Engineer: The target is a DUF4250 domain-containing protein from Gammaproteobacteria, and the site is a largely helical surface with adjoining loops. The binder is a nanobody, numbered sequentially rather than by an antibody scheme.

Target sequence: MHLSNKMLDTMDAFMLLSVVNMKLRNEYSNLTTLCNACDIDCNALQQKLHSIDMEYYPDSNQFR

Starting binder: QVQLQESGGGLVQPGGSLRLSCAASGFTLGDNDMYWVRQAPEKGLEWVSTILAIDGSIYYKDSVKGRFTVSRDNAKNTLYLQMNSLKPEDAAQYYCAKIIDDDDEDYENYEDYLYRGQGTQVTVSS

Predicted structure:
């Protein structure tokens, strides 16, 4: 699955959380690498997940 | 094979209750974020609730908070949605769902990333 800025804009925030955490768990070692690989706005991603009280934790490489 | 089978839908009067079941096979329900979504005629897919795999936290769409309750029986690999105080606007086909990890496809809509069962119909008649 290749996350895009269109999906970032339209996806329900909790579904986005699941997709991002799955990608971080399985494919990418950190958030910056995920955002660069998918060519998505990393600040917008973080802001959307922050709206549901989720923050990125580098130690676990997950939003929670 | 991943399979999801929804059941428990039916016809109720406003204020009534229904309990939906989602039997999962081919994967462990508790290891996956799971969703309840619904679709009314001529409308898009609407998010209703999420249960997160990481800690079992449950989140609801604002319009169903206090009326709907998600639970999970890991021994039966089954997800439930208890719906109380049903309203006409709750009438829809209800699905349980999980996200598909398919690296081969670029999808246009997030709905294409959802694996869901056949659904179960909830009808609320006044």
């Amino acid at each position: 699955m290749h996350l895009s800025n269109k999906m970032l804009d339209t996806m329900d925030a909790f579904m986005l959380l699941s997709v991002v955490n799955m990608k971080l768990r399985n494919e990418y070692s950190n958030l910056t690498t995920l955002c660069n690989a998918c060519d998505i706005d990393c600040n917008a991603l973080q802001q959307k997940l922050h709206s549901i009280d989720m923050e990125y934790y580098p130690d676990s490489n997950q939003f929670r | 094979q991943v399979q999801l089978q929804e059941s428990g839908g039916g016809l109720v009067q406003p204020g009534g209750s229904l309990r939906l079941s989602c039997a999962a096979s081919g994967f462990t329900l508790g290891d996956n974020d799971m969703y309840w979504v619904r679709q009314a005629p001529e409308k898009g897919l609407e998010w209703v609730s999420t249960i997160l795999a990481i800690d079992g936290s449950i989140y609801y769409k604002d319009s169903v908070k206090g009326r709907f309750t998600v639970s999970r029986d890991n021994a039966k690999n089954t997800l439930y949605l208890q719906m109380n105080s049903l309203k006409p606007e709750d009438a829809a086909q209800y699905y349980c769902a999980k996200i598909i990890d398919d690296d081969d496809e670029d999808y246009e809509n997030y709905e294409d990333y959802l694996y869901r069962g056949q659904g179960t119909q909830v009808t609320v008649s006044s």

Analyst: Every complex here is a computed model, and every binding outcome a prediction rather than a measurement. At the start, binder Y35, W47, Y110 and L114 gather around target M15, while binder D33 and Y35 hydrogen-bond to target S18.

Engineer: Each candidate builds on the best design so far, the parent sequence. Is D106→E, in CDR3, expected to enhance or reduce affinity?

Analyst: It is expected to do neither, so the parent sequence stays. Aspartate rests against target H2, while the longer glutamate keeps the charge and only grazes it.

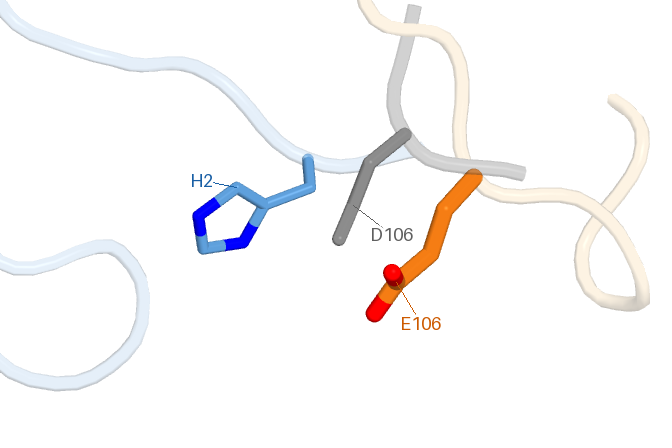
D106→E beside target H2, with the old side chain gray, the new one orange and target residues blue. Throughout, dashed lines are the polar contacts of just the one model drawn; the text goes by what most predictions agree on, which may be fewer bonds.

Engineer: Should Y110→L, in CDR3, bind worse than the parent sequence?

Analyst: No, binding is predicted to be about the same, and the edit is not kept. Tyrosine touches target M11 and M15, leucine only M15. A smaller hydrophobic group apparently suffices.

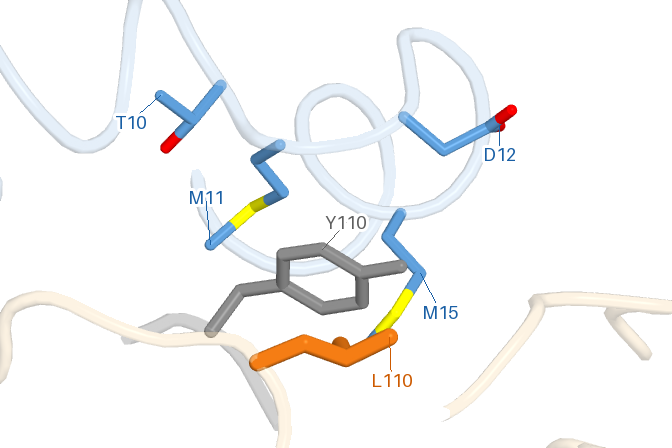
Y110→L with target T10, M11, D12 and M15.

Engineer: Is Y59→S/D106→Y/N109→D an upgrade?

Analyst: Yes, a predicted upgrade, and it becomes the parent sequence. In CDR2, serine retains the contact with target F14. In CDR3, Y106 still lies against target H2, and D109 forms a salt bridge with target K6 where asparagine has no lasting partner. Nearby contacts shift too: binder I99 gains target M1, while binder Y35 and T50 lose target F14. The new charge pair plausibly helps, but no single edit can take the credit.

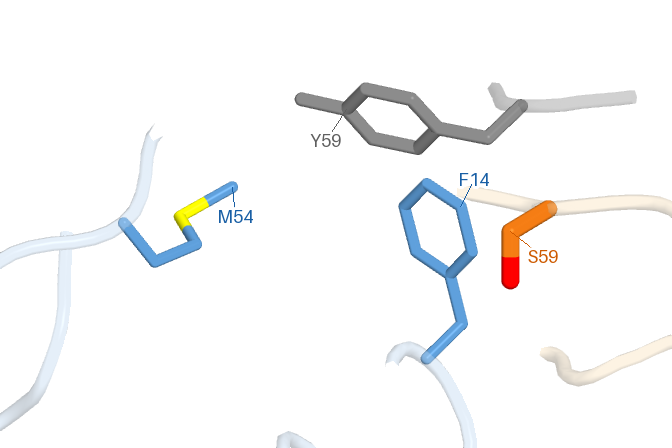
Y59→S with target F14 and M54.

Engineer: Can D101→N, in CDR3, be regarded as beneficial for engaging the target?

Analyst: No, it is predicted to be inconsequential, so D101 stays. Both residues contact target M22 and the backbone of M1. Aspartate pairs with target K23 but sits near the like-charged E27, whereas neutral asparagine hydrogen-bonds to both. Lost attraction and relieved repulsion may cancel.

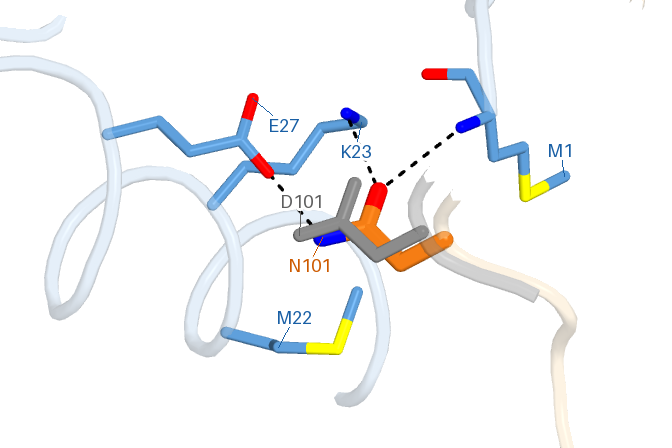
D101→N among target M1, M22, K23 and E27.

Engineer: Is Y35→V, in CDR1, expected to be affinity-enhancing or affinity-reducing?

Analyst: Expected to be strongly reducing, and it is dropped. Tyrosine lies against target M15 and S18 and hydrogen-bonds to the serine. Valine, short and without a hydroxyl, scarcely reaches M15, which likely explains the loss.

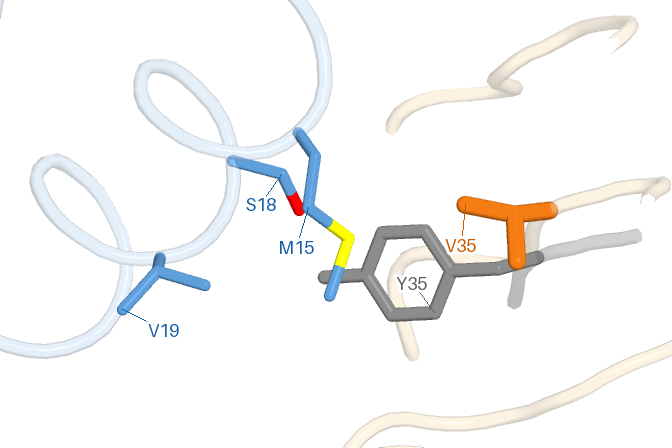
Y35→V with target M15, S18 and V19.

Engineer: Should the D102→L candidate, edited in CDR3, bind worse than the parent sequence?

Analyst: Yes, far worse in the prediction, so D102 stays. Its backbone hydrogen bond to target M1 gives way to a glancing contact, and binder Y35, L52 and I99 lose packing too. Because that bond involves only backbone atoms, the side chain may matter through loop shape.

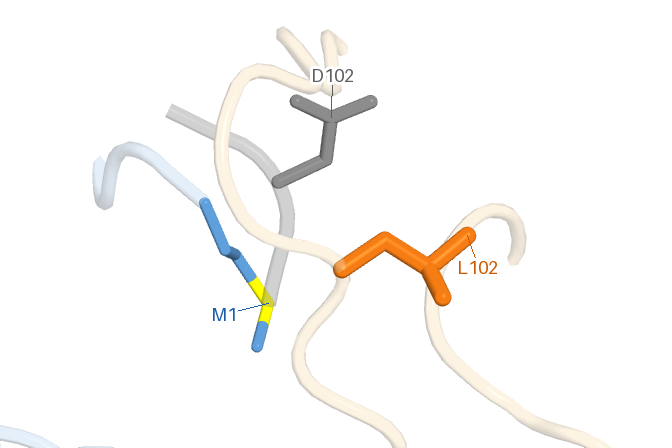
D102→L beside target M1.

Engineer: Is Y113→R, in CDR3, an upgrade?

Analyst: Yes, a modelled upgrade, and it is carried forward. Tyrosine touches target M1 and M7, arginine only M1. Among other shifts, binder I54 reaches target R25 and the backbone of binder D104 bonds to target H2, so the benefit may be indirect.

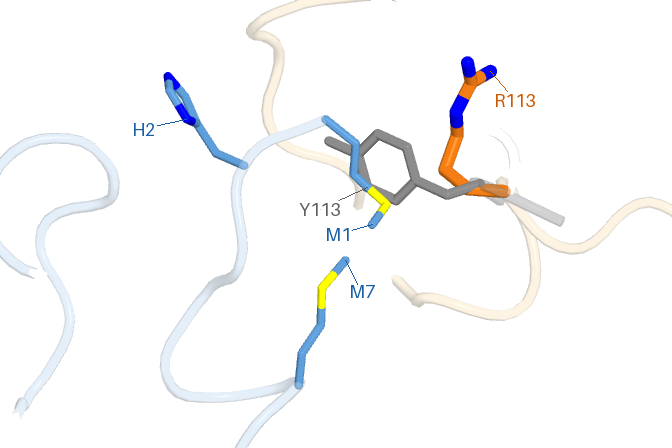
Y113→R with target M1, H2 and M7.

Engineer: Can Y110→W be regarded as beneficial?

Analyst: No, it is predicted to be highly detrimental and is discarded. Tyrosine now covers target M7, M11 and M15, while tryptophan trades M7 for T10. Binder D101 and D103 also lose hydrogen bonds to target M1. Since leucine is tolerated in the starting design, the larger ring may be displacing the loop.

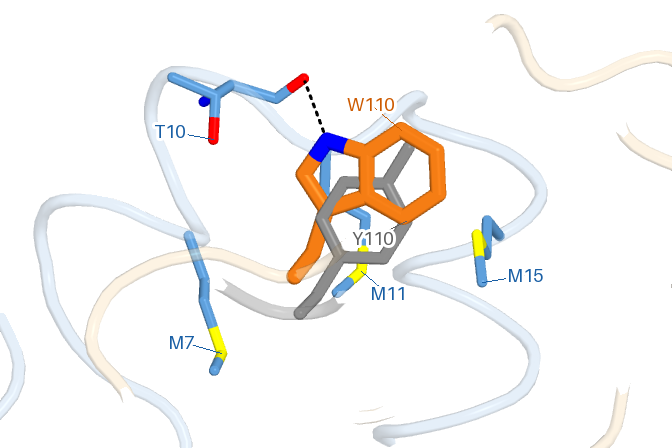
Y110→W with target M7, T10, M11 and M15.

Engineer: Is R113→K expected to enhance or reduce affinity?

Analyst: Expected to reduce it greatly, so arginine stays. Lysine keeps target M1 and adds M7, while binder I54 loses target R25. Those contacts do not explain so large a drop, but positive charge alone seems insufficient here.

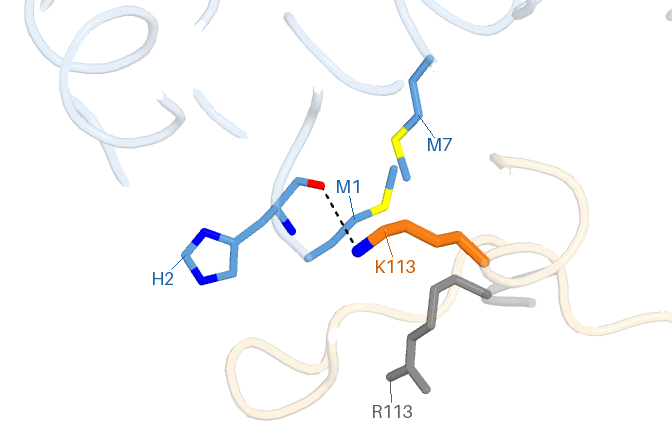
R113→K with target M1, H2 and M7.

Engineer: Should Y106→L bind worse than the parent sequence?

Analyst: Yes, it is computed to bind worse and is not kept. Tyrosine now spans target H2, S4 and C38 and hydrogen-bonds to the C38 backbone. Leucine retains only S4, suggesting that the ring's reach and its hydroxyl are useful.

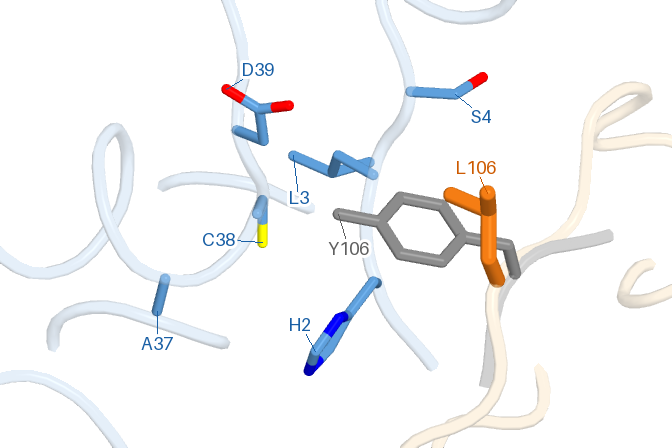
Y106→L with target H2, S4, C38 and their neighbours.

Engineer: Is E105→T, in CDR3, an upgrade?

Analyst: No, a predicted downgrade, so E105 stays. The backbone bond to target H2 survives, but binder Y107 loses target M1 and binder E108 loses its backbone bond to target K6. Threonine branches close to the backbone, which may disturb the loop.

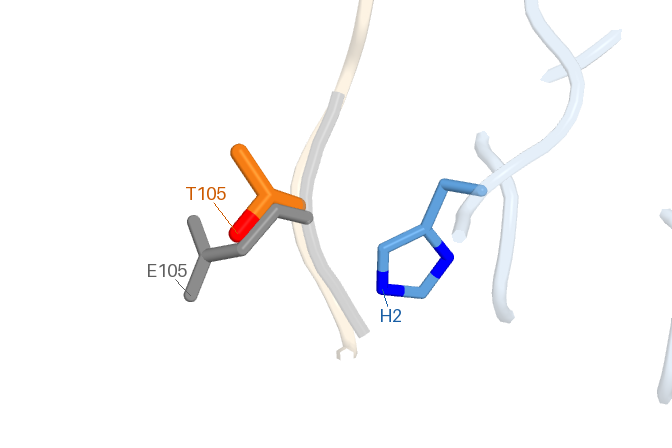
E105→T beside target H2.

Engineer: Can L52→F, in CDR2, be regarded as beneficial for engaging the target?

Analyst: Yes, it is predicted to be beneficial and joins the parent sequence. Leucine touches target S18, while phenylalanine covers both L17 and S18. The broader hydrophobic face probably fits this helix better, although binder I54 loses target R25.

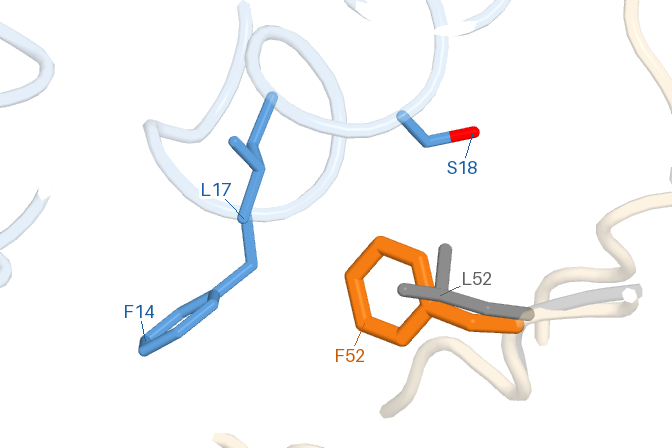
L52→F with target F14, L17 and S18.

Engineer: Is Y35→M/Y110→K/L114→E, across CDR1 and CDR3, expected to raise or lower affinity?

Analyst: Expected to lower it sharply, and it is set aside. All three original residues touch target M15. The candidate cannot be placed reliably on the target, so its contacts are unknown. Charges beside a methionine patch may be costly, but the edits cannot be separated.

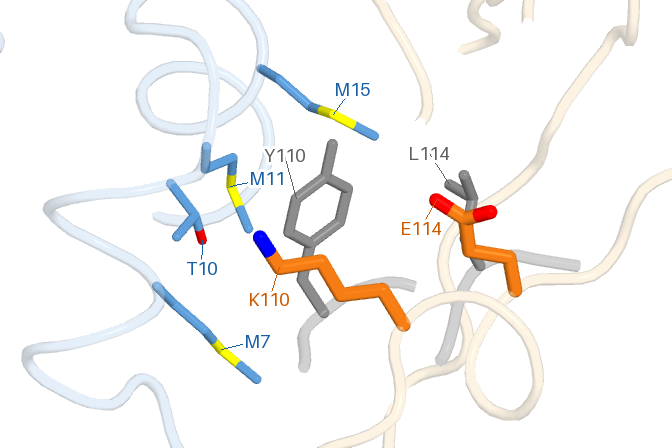
Y110→K/L114→E laid onto the parent sequence's pose, with target M7, T10, M11 and M15.

Engineer: Should Y35→F/Y106→R/L114→I bind worse than the parent sequence?

Analyst: Yes, much worse as modelled, so it is dropped. Phenylalanine keeps the packing against target M15 and S18 but lacks the hydroxyl that bonds to S18. Arginine gives up target H2, S4 and C38, and isoleucine gives up M15. Any of these losses could contribute.

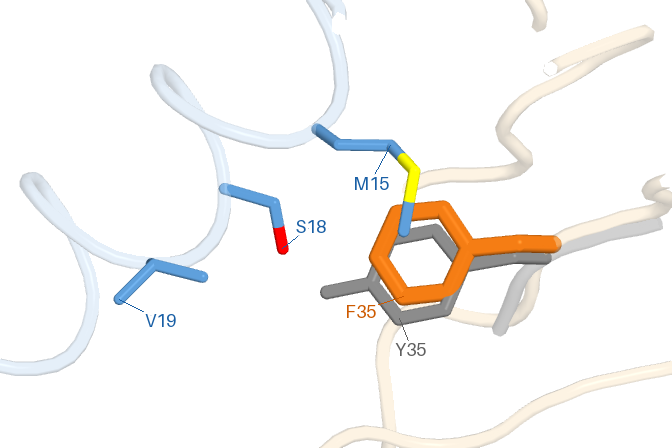
Y35→F with target M15, S18 and V19.

Engineer: Is Y35→H/D104→L/Y110→V an upgrade?

Analyst: No, a large predicted downgrade, and the parent sequence stands. Histidine keeps target M15 but loses S18, and valine retains only M11 of three target methionines. In CDR3, L104 removes a like charge near target E27 but loses the backbone bond to H2. The interface thins in several places, with no single edit isolated.

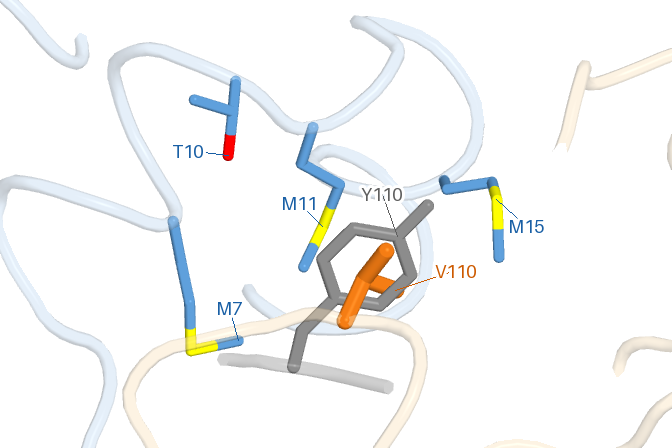
Y110→V with target M7, T10, M11 and M15.

Engineer: Can E105→F be regarded as beneficial?

Analyst: No, it is predicted to be very detrimental and is rejected. The backbone bond to target H2 becomes a faint touch, and binder D103 and D104 lose hydrogen bonds to target M1 and H2. As with threonine, the losses reach neighbouring residues, suggesting that glutamate supports the loop's conformation.

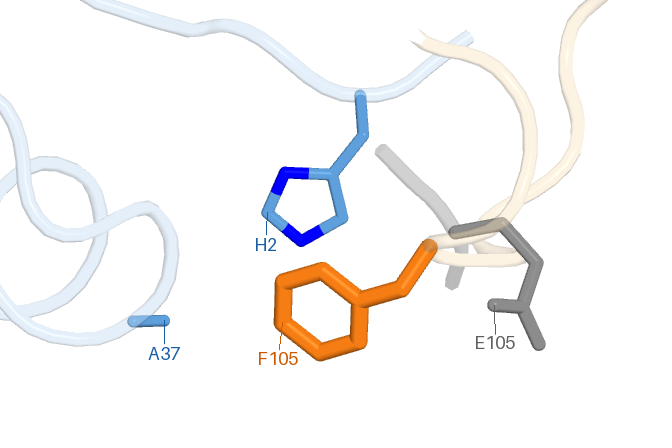
E105→F with target H2 and A37.

Engineer: Is S59→W expected to enhance or reduce affinity?

Analyst: Expected to do neither, so serine stays. Tryptophan keeps target F14 and adds target M54, while binder L114 loses target M15. The extra bulk seems to bring no net gain.

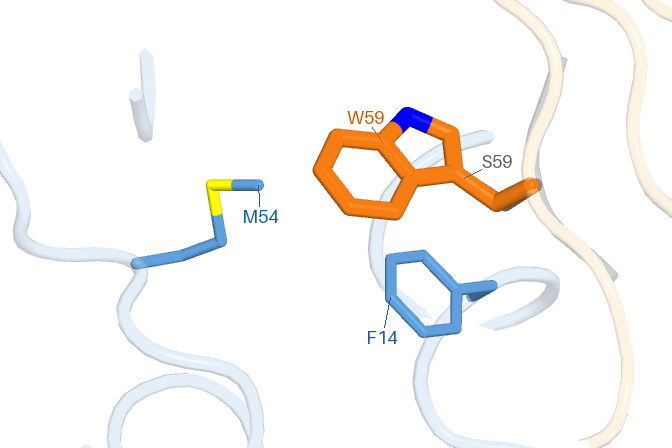
S59→W with target F14 and M54.

Engineer: Which design is best overall?

Analyst: The one carrying L52→F/Y59→S/D106→Y/N109→D/Y113→R, predicted to bind far better than the start.

Its sequence: QVQLQESGGGLVQPGGSLRLSCAASGFTLGDNDMYWVRQAPEKGLEWVSTIFAIDGSISYKDSVKGRFTVSRDNAKNTLYLQMNSLKPEDAAQYYCAKIIDDDDEYYEDYEDRLYRGQGTQVTVSS

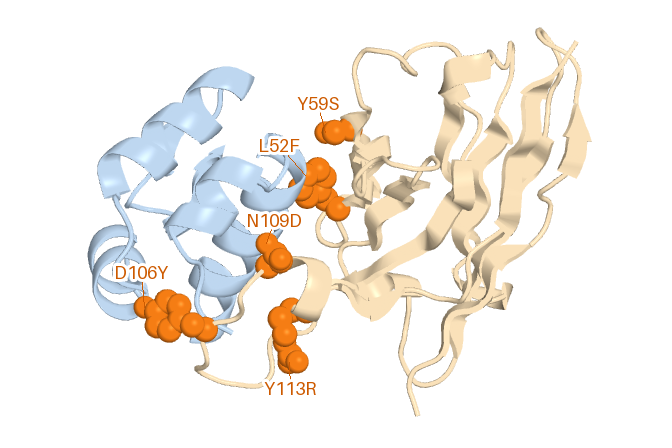
The final complex, with the target pale blue, the binder pale orange and side chains that differ from the start as orange spheres.

Engineer: What does this target want from a binder?

Analyst: The predictions favor hydrophobic cover around target M15 from binder Y35, W47, I99, Y110 and L114, with binder D33 and Y35 hydrogen-bonding to target S18. They favor phenylalanine at binder 52 against target L17, tyrosine at 106 reaching target C38, and arginine rather than lysine or tyrosine at 113.

They also favor an acidic CDR3. Binder E108 and D109 pair with target K6, while binder residues 103 to 105 use their backbone to hold target M1 and H2. Binder 59 tolerates very different sizes, and 101 accepts asparagine. The predictions argue against valine at binder 35, tryptophan at 110 and, less certainly, charges facing target M15. They also favor leaving binder D102 and E105 in place, since side chains with little direct contact may still shape the loop.